# Designing a minibinder against a DUF1611 domain-containing protein

The target, from a Candidatus Woesearchaeota archaeon, possibly one domain of the full protein: MHPCAPPLFKKKIEEIYLNFLRIFLGMIEHYSFGEFIVDGKRFESNIVLLGKTVKPARYLPGHDLTLEDIKPLVDFEPEVIIIGTGAYGVMKVKDEIKRYVEERGIKLIIAETKKACDKYNELLRKGVKVAAFLHNTC

The starting binder, 64 residues long: SEEDEKNDSPGMREGIRRFREFSKNMYKVLKKEYGDTPEFRKEYRKAGKKYMKIFKEEMKKIEQ

The predicted pose of the binder on its target:
């Protein structure tokens, strides 16, 4: 006989509500400073999105996006790349990155992460092949 | 609540209604499994408030 295990119901309660959000919202269900909810999963890191898949992404100690960060997005061969620059738009996107993307015929959208999330959901709903790097914090 | 009725769009009102109905139905299901204890009720109410707030925030973005 199991004693009543402490708080297994807490995790279960969270799971039912996350599932509700997934049913009624876009793939990116929520973003606030330091927190994404994507496809019913919670992320505290930066994230990379490739169509309908999501992965944690590298921490950016200097708010510095590099070509190595963007290469997986380009290799996905999307129609559009979205770069979310953080809640306050602090992440910098150097001209080198812009040129790298544009010379491959890929449309580039750069916006603060809240707007970037909304645009990602919009394009995905329209059937556009889209990828993104989303900075979670500043 | 009164603020919800006053300012919410038809889509937001329907979303809130669906959220509340879902929450009520799942409460009945989960209390059978875990018992209707004060600890369970507290955690269920806490989660319901958190996710209702998130749901409303994200619904507003969709409608803009």
């Amino acid at each position: 006989m199991h004693p009543c295990a402490p708080p297994l119901f807490k995790k279960k309660i969270e799971e039912i509500y996350l599932n509700f959000l997934r049913i009624f919202l876009g793939m990116i269900e929520h973003y606030s400073f330091g927190e994404f909810i994507v496809d019913g999963k919670r992320f505290e890191s930066n994230i990379v999105l490739l169509g309908k898949t999501v992965k944690p992404a590298r921490y950016l100690p200097g708010h510095d996006l590099t070509l190595e960060d963007i290469k997986p997005l380009v290799d996905f061969e999307p129609e559009v790349i979205i770069i979310g620059t953080g809640a306050y738009g602090v992440m910098k996107v150097k001209d080198e990155i812009k040129r790298y993307v544009e010379e491959r015929g890929i449309k580039l959208i750069i916006a603060e992460t809240k707007k970037a999330c909304d645009k990602y959901n919009e394009l995905l709903r329209k059937g556009v092949k889209v990828a993104a790097f989303l900075h979670n914090t500043c | 609540s009164e603020e919800d009725e006053k300012n919410d769009s038809p889509g937001m009102r329907e979303g809130i209604r669906r959220f509340r109905e879902f929450s009520k139905n799942m409460y009945k299901v989960l209390k059978k499994e875990y018992g209707d204890t004060p600890e369970f009720r507290k955690e269920y109410r806490k989660a319901g408030k958190k996710y209702m707030k998130i749901f409303k925030e994200e619904m507003k973005k969709i409608e803009q």

The binder lays two helices against a helical stretch of the target. There, target residues F9, I13, I16, Y17, F20, L21, F24 and L25 form a largely hydrophobic surface, bordered by the charged K10, K12, E14 and E29. Every structure and binding outcome here comes from a prediction model, not from experiment.

Changes are always in the binder. Each mutant is built on and compared with the current lead, which is initially the starting binder.

## Y44->F/E58->R

In the binder's second helix, Y44 rests on target I13 and Y17 and hydrogen-bonds to the latter. E58 lies against target L25, E29 and H30, with a hydrogen bond to H30.

The calculation favors this mutant, and it becomes the current lead. F44 keeps the packing without the hydrogen bond. R58 touches target L25 and G40 and forms a salt bridge with E29. Replacing a like charge with an opposite one is the likely benefit, though the two changes are not tested separately.

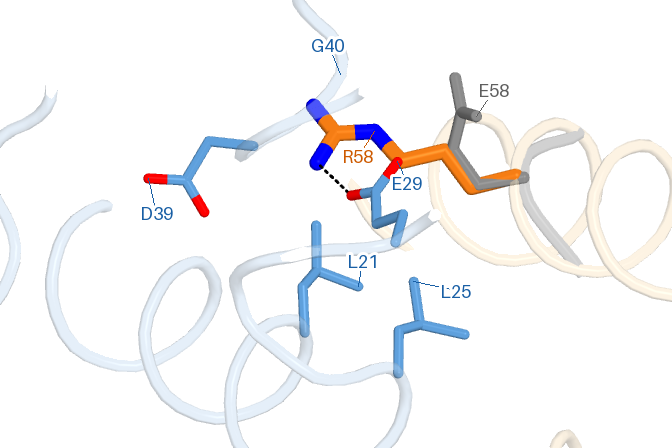
E58->R near target L25, E29 and G40, with the old binder overlaid on the new pose; old side chains are gray, new ones orange and target residues blue. The close-ups each come from a single predicted structure, whose polar contacts are dashed; the text goes by what most predictions agree on, which may be fewer bonds.

## F19->M/R58->Y

Binder F19, in the first helix, packs against target Y17 and F20, while R58 holds the salt bridge to target E29.

The mutant is predicted to bind more weakly. M19 keeps the same partners, but Y58 touches target L25 and G127 and has no charge to offer E29. The binder shifts, and its M59 and I62 leave target L25. The missing bridge is a plausible cause, although the lost ring at 19 may also count.

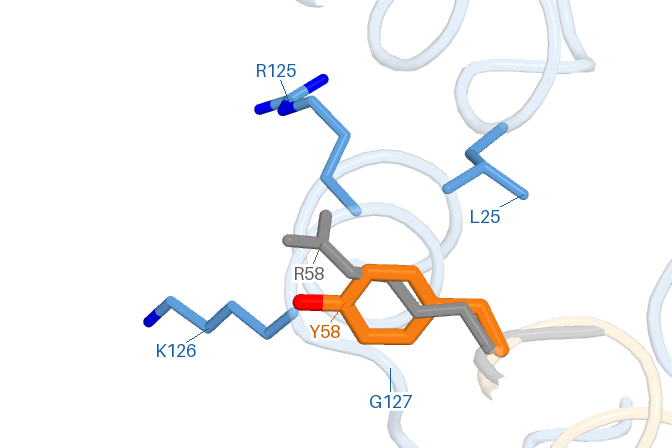
R58->Y near target L25 and G127, with the old binder overlaid.

## L30->Q/E43->Q

Binder L30 covers target I13 and I16, and binder E43 leans on target F9.

This pair is disfavored by the calculation. Q30 retains only I16, while Q43 touches F9 and K10. The pose moves, and the distant bridge from binder R58 to target E29 breaks. A polar amide probably covers the isoleucines less well than leucine, and removing an acid near target K10 may add to the cost.

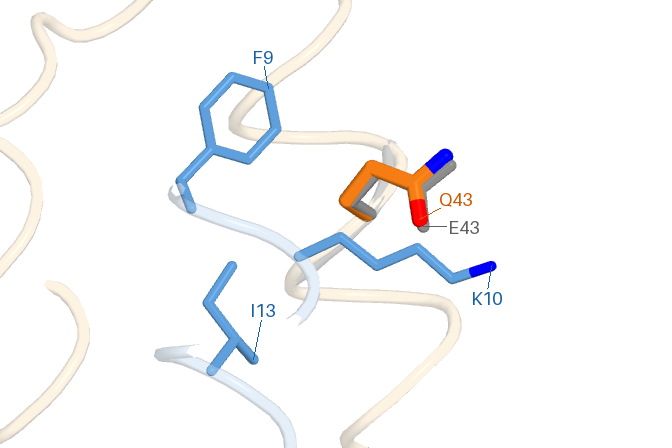
E43->Q near target F9, K10 and I13, with the old binder overlaid.

## F22->Q/Y34->E

Both positions lie in the binder's first helix. F22 contacts target I16, Y17 and F20, and Y34 contacts target F9 and K12.

Predicted binding is about the same, so the current lead stays. Q22 touches only F20. E34 remains on F9 and forms a salt bridge with target K12, as does binder E33. Either the new charge pairs offset the lost packing, or neither ring contributes much.

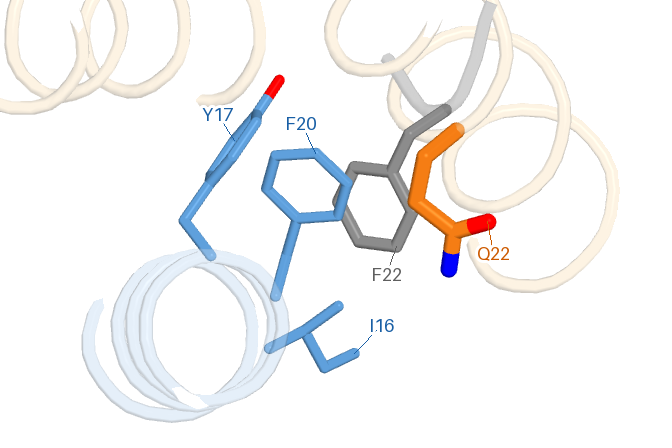
F22->Q beside target I16, Y17 and F20.

## S23->I/Y51->A

Binder S23 hydrogen-bonds to target Y17. From the other helix, Y51 spreads across target E14, Y17, L18 and L21.

The model predicts weaker binding. I23 and A51 both touch Y17, but the hydrogen bond is gone, and alanine cannot reach the tyrosine's other partners. Binder K50 also loses its salt bridge to target E14. Removing a large central side chain probably leaves the interface underfilled, though the change at 23 may share the blame.

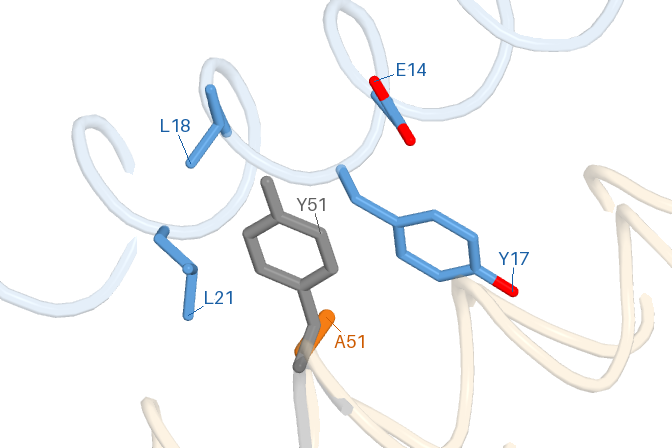
Y51->A beside target E14, Y17, L18 and L21.

## I54->Y/F55->M

Binder I54 only grazes target L21, whereas its neighbor F55 sits among target F20, L21, F24 and L25.

The calculation disfavors the mutant. Y54 now packs on L21, but M55 reaches only L21 and F24, and binder R58 parts from target E29. A broad phenyl ring seems to fill this hydrophobic patch better than a flexible methionine, although the added bulk at 54 could also disturb the fit.

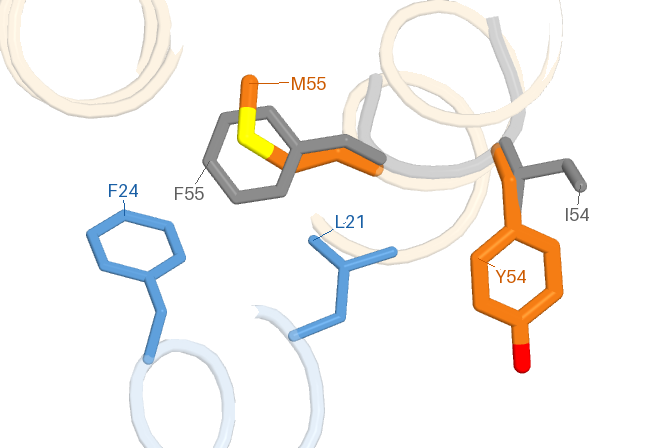
F55->M and I54->Y near target L21 and F24, with the old binder overlaid.

## G11->R/F22->L

Binder G11, in the first helix, has no lasting contact with the target. F22 lies on target I16, Y17 and F20.

This mutant is predicted to bind more tightly and takes over as the current lead. R11 packs against target F24 and hydrogen-bonds to its backbone, despite the like charge of target R125 nearby. L22 keeps the phenylalanine's partners. The gain plausibly comes from arginine extending the interface, and it also suits a helix better than glycine, but leucine may contribute too.

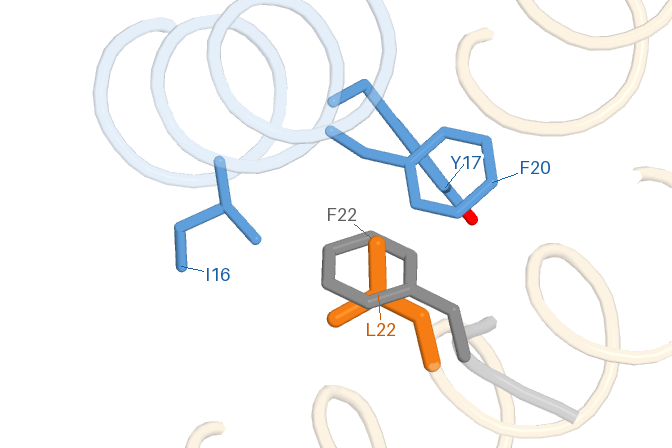
F22->L beside target I16, Y17 and F20.

## Y34->H/F44->M

In the current lead, binder Y34 touches target F9, and binder F44 touches target I13.

The prediction is essentially unchanged, and neither change is kept. H34 and M44 preserve those contacts, while binder R58 adds a hydrogen bond to the backbone of target D39. Both positions appear to accept another sizeable side chain that covers the same spot.

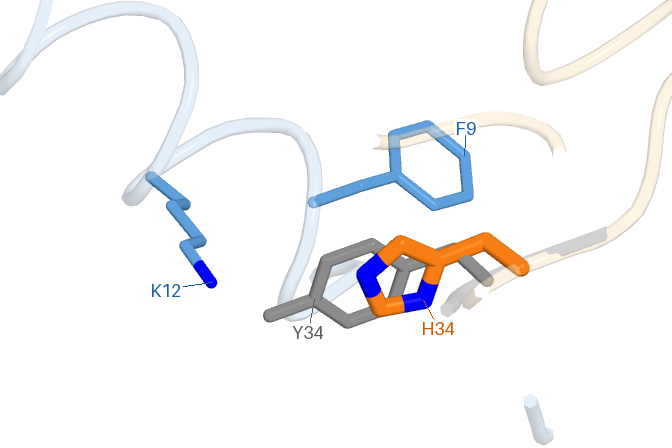
Y34->H beside target F9 and K12.

## Y34->Q/R58->E

Binder Y34 rests on target F9. R58 lies along target L25 and G40 and pairs with E29.

Predicted binding weakens. Q34 still touches F9, but E58 keeps only L25, and binder I62 loses target E29. Since position 34 has tolerated other polar residues, the likelier cause is the return of a negative charge beside E29.

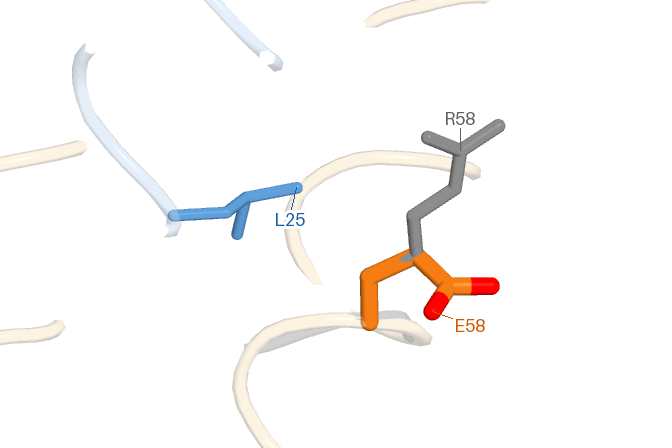
R58->E near target L25, with the old binder overlaid.

## E14->M/L22->N

The binder's own E14 just brushes target F24, and its L22 packs on target I16, Y17 and F20.

The calculation has no clear preference, so the current lead stands. M14 settles on F24, while binder R11 stops packing there, and N22 keeps only F20. As with glutamine earlier, a polar residue at 22 is tolerated, suggesting that this packing is dispensable or readily compensated.

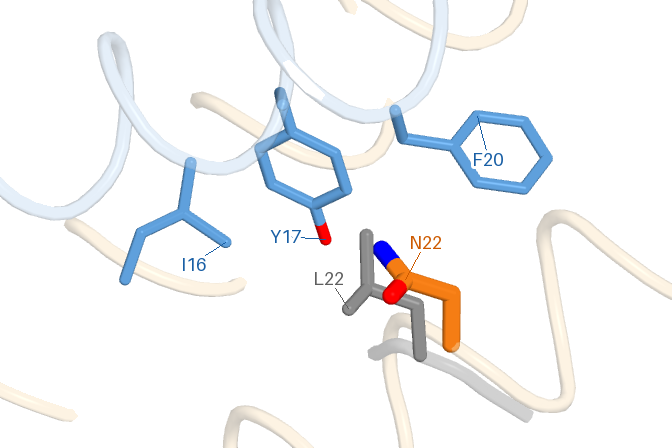
L22->N beside target I16, Y17 and F20.

## E43->D/R58->Y

Binder E43 contacts target F9, and binder R58 bridges to target E29 beside L25 and G40.

The mutant is predicted to bind much more weakly. D43 stays on F9, and Y58 packs against target L25, E29, I37 and G40. Broad packing apparently cannot replace the charge pair. Aspartate is also a poorer helix former than glutamate, which might deepen the drop.

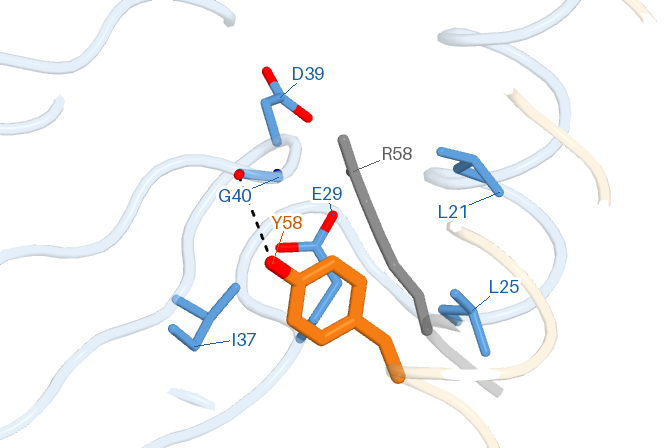
R58->Y among target L25, E29, I37 and G40.

## F44->N/R58->V

Binder F44 covers target I13, while R58 reaches past target L25 to its charged partner E29.

These changes are disfavored by the calculation. N44 hardly reaches I13, and V58 touches target L25, E29 and I37 without a salt bridge. Binder K61 finds a bridge to target E35, which does not rescue the mutant. Lost hydrophobic cover and lost charge pairing could both matter.

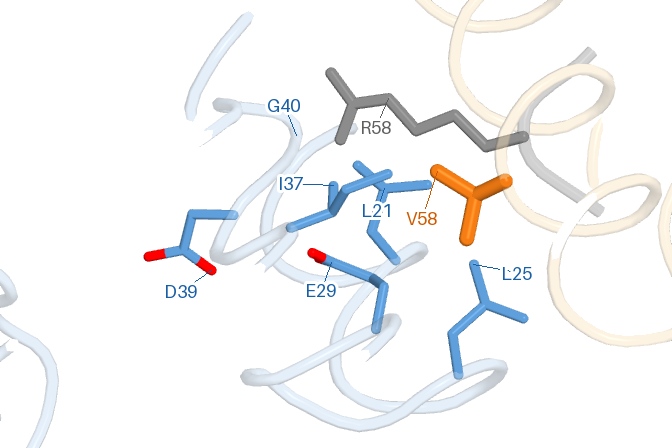
R58->V near target L25, E29 and I37.

## R11->Q/E14->S

Binder R11 lies on target F24 and hydrogen-bonds to its backbone. Binder E14 skims the same residue.

Weaker binding is predicted. Q11 makes only a glancing contact with F24, and S14 makes no stable contact. The loss comes despite removing the like charge near target R125, which supports the idea that arginine's reach and backbone hydrogen bond are useful here.

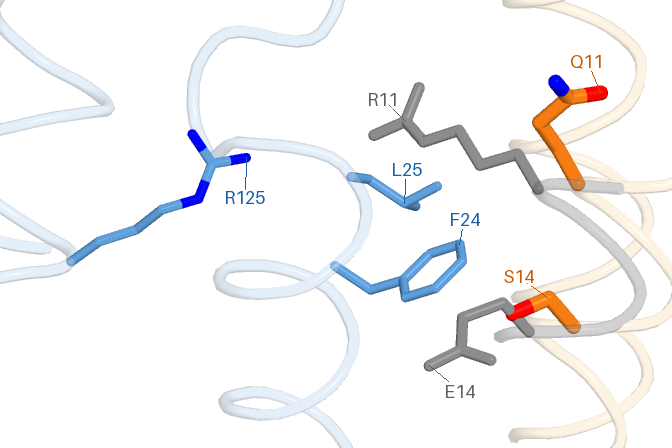
R11->Q and E14->S near target F24, L25 and R125.

## S23->D/R58->Y

Binder S23 hydrogen-bonds to target Y17, and binder R58 contacts target L25, G40 and E29.

The calculation strongly disfavors this mutant. D23 keeps the hydrogen bond, but Y58 touches only L25, and binder I62 leaves target E29. Every mutant with tyrosine at 58 has fared worse, pointing again to the salt bridge. The contacts alone do not explain the size of this drop, though a charge at 23, close to a hydrophobic surface, may be costly.

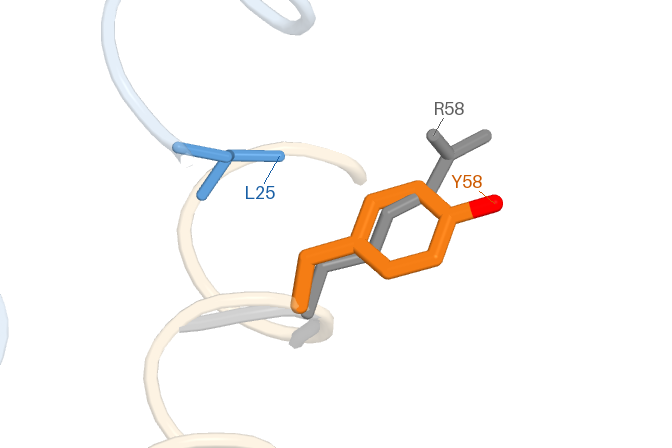
R58->Y beside target L25, with the old binder overlaid.

## R18->Q/M26->Q

In the binder's first helix, R18 packs against target F20 and F24, and M26 against target I13, I16 and Y17.

Tighter binding is predicted, making this mutant the current lead. Q18 keeps both aromatic partners, while Q26 touches only I16. Binder S23 regains packing on target Y17, and binder Y51 on target L21. The helices may seat better, but the contacts offer no clear explanation, and neither change can be credited alone.

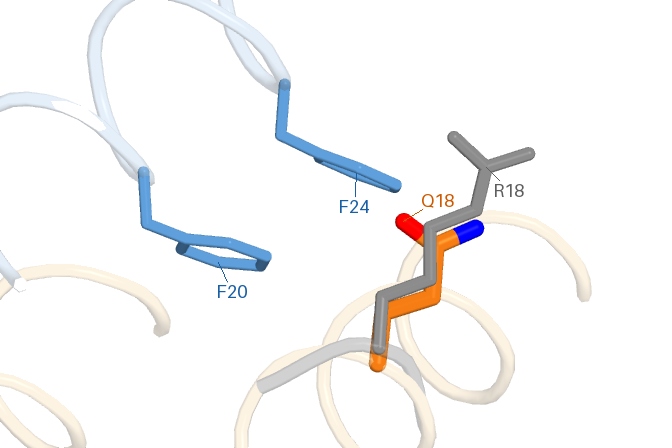
R18->Q beside target F20 and F24.

## R58->A/K61->S

Binder R58 packs on target L25 and G40, pairs with E29 and hydrogen-bonds to the backbone of D39. Binder K61 has no persistent target contact.

Predicted binding falls sharply, and the mutant is set aside. A58 scarcely reaches L25 and E29. S61 touches target K114 and hydrogen-bonds to D118, but binder R11 loses its hold on target F24. Removing the arginine at 58 probably releases an anchor that helps position both helices.

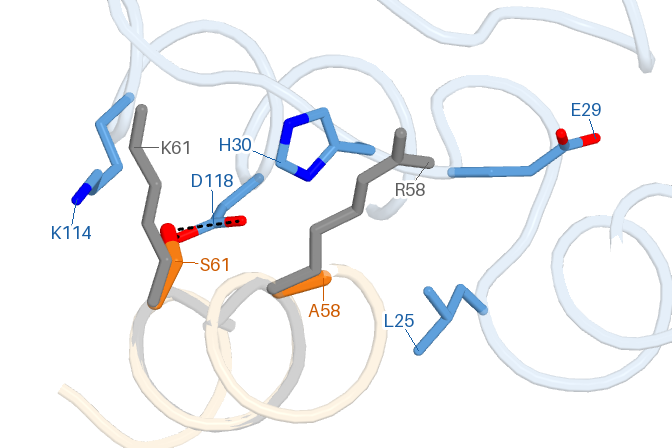
R58->A and K61->S near target L25, E29, K114 and D118, with the old binder overlaid.

## The resulting design

The best design carries G11->R/R18->Q/F22->L/M26->Q/Y44->F/E58->R. The calculation favors it by a wide margin over the start and models its interface with confidence.

Its sequence: SEEDEKNDSPRMREGIRQFRELSKNQYKVLKKEYGDTPEFRKEFRKAGKKYMKIFKERMKKIEQ

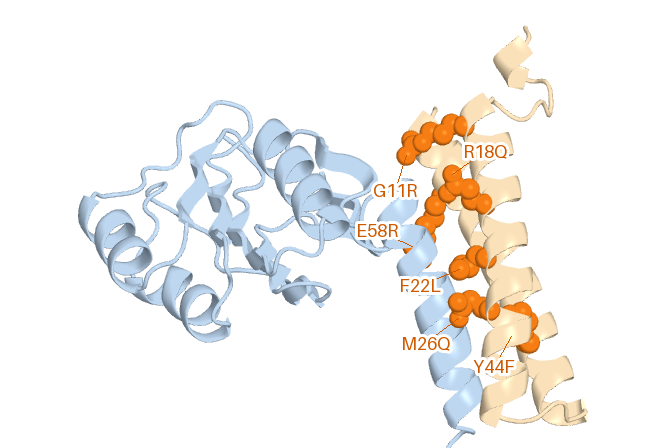
The whole final complex, with the target pale blue, the binder pale orange and side chains that differ from the start as orange spheres.

## What this target wants from a binder

The predictions favor a hydrophobic center held by long, charged side chains at its edge. Because changes came in pairs, each preference is an inference. The best supported is arginine at binder position 58, which lies along target L25 and pairs with E29. Arginine is also favored at 11, where it reaches the ring and backbone of target F24.

In the center, the predictions favor aromatic residues at binder 51 and 55, covering target Y17, F20, L21, F24 and L25. Hydrophobic residues suit 30 and 44, over target I16 and I13, and serine suits 23, beside target Y17. Glutamines at 18 and 26 are favored together, while 22 and 34 tolerate polar replacements.

The changes to avoid, by these calculations, are an acidic or uncharged residue at 58, shorter side chains at 11, 51 or 55, and probably polar residues at 30 or 44. Extra contacts elsewhere do not appear to repay the loss of the salt bridge to target E29.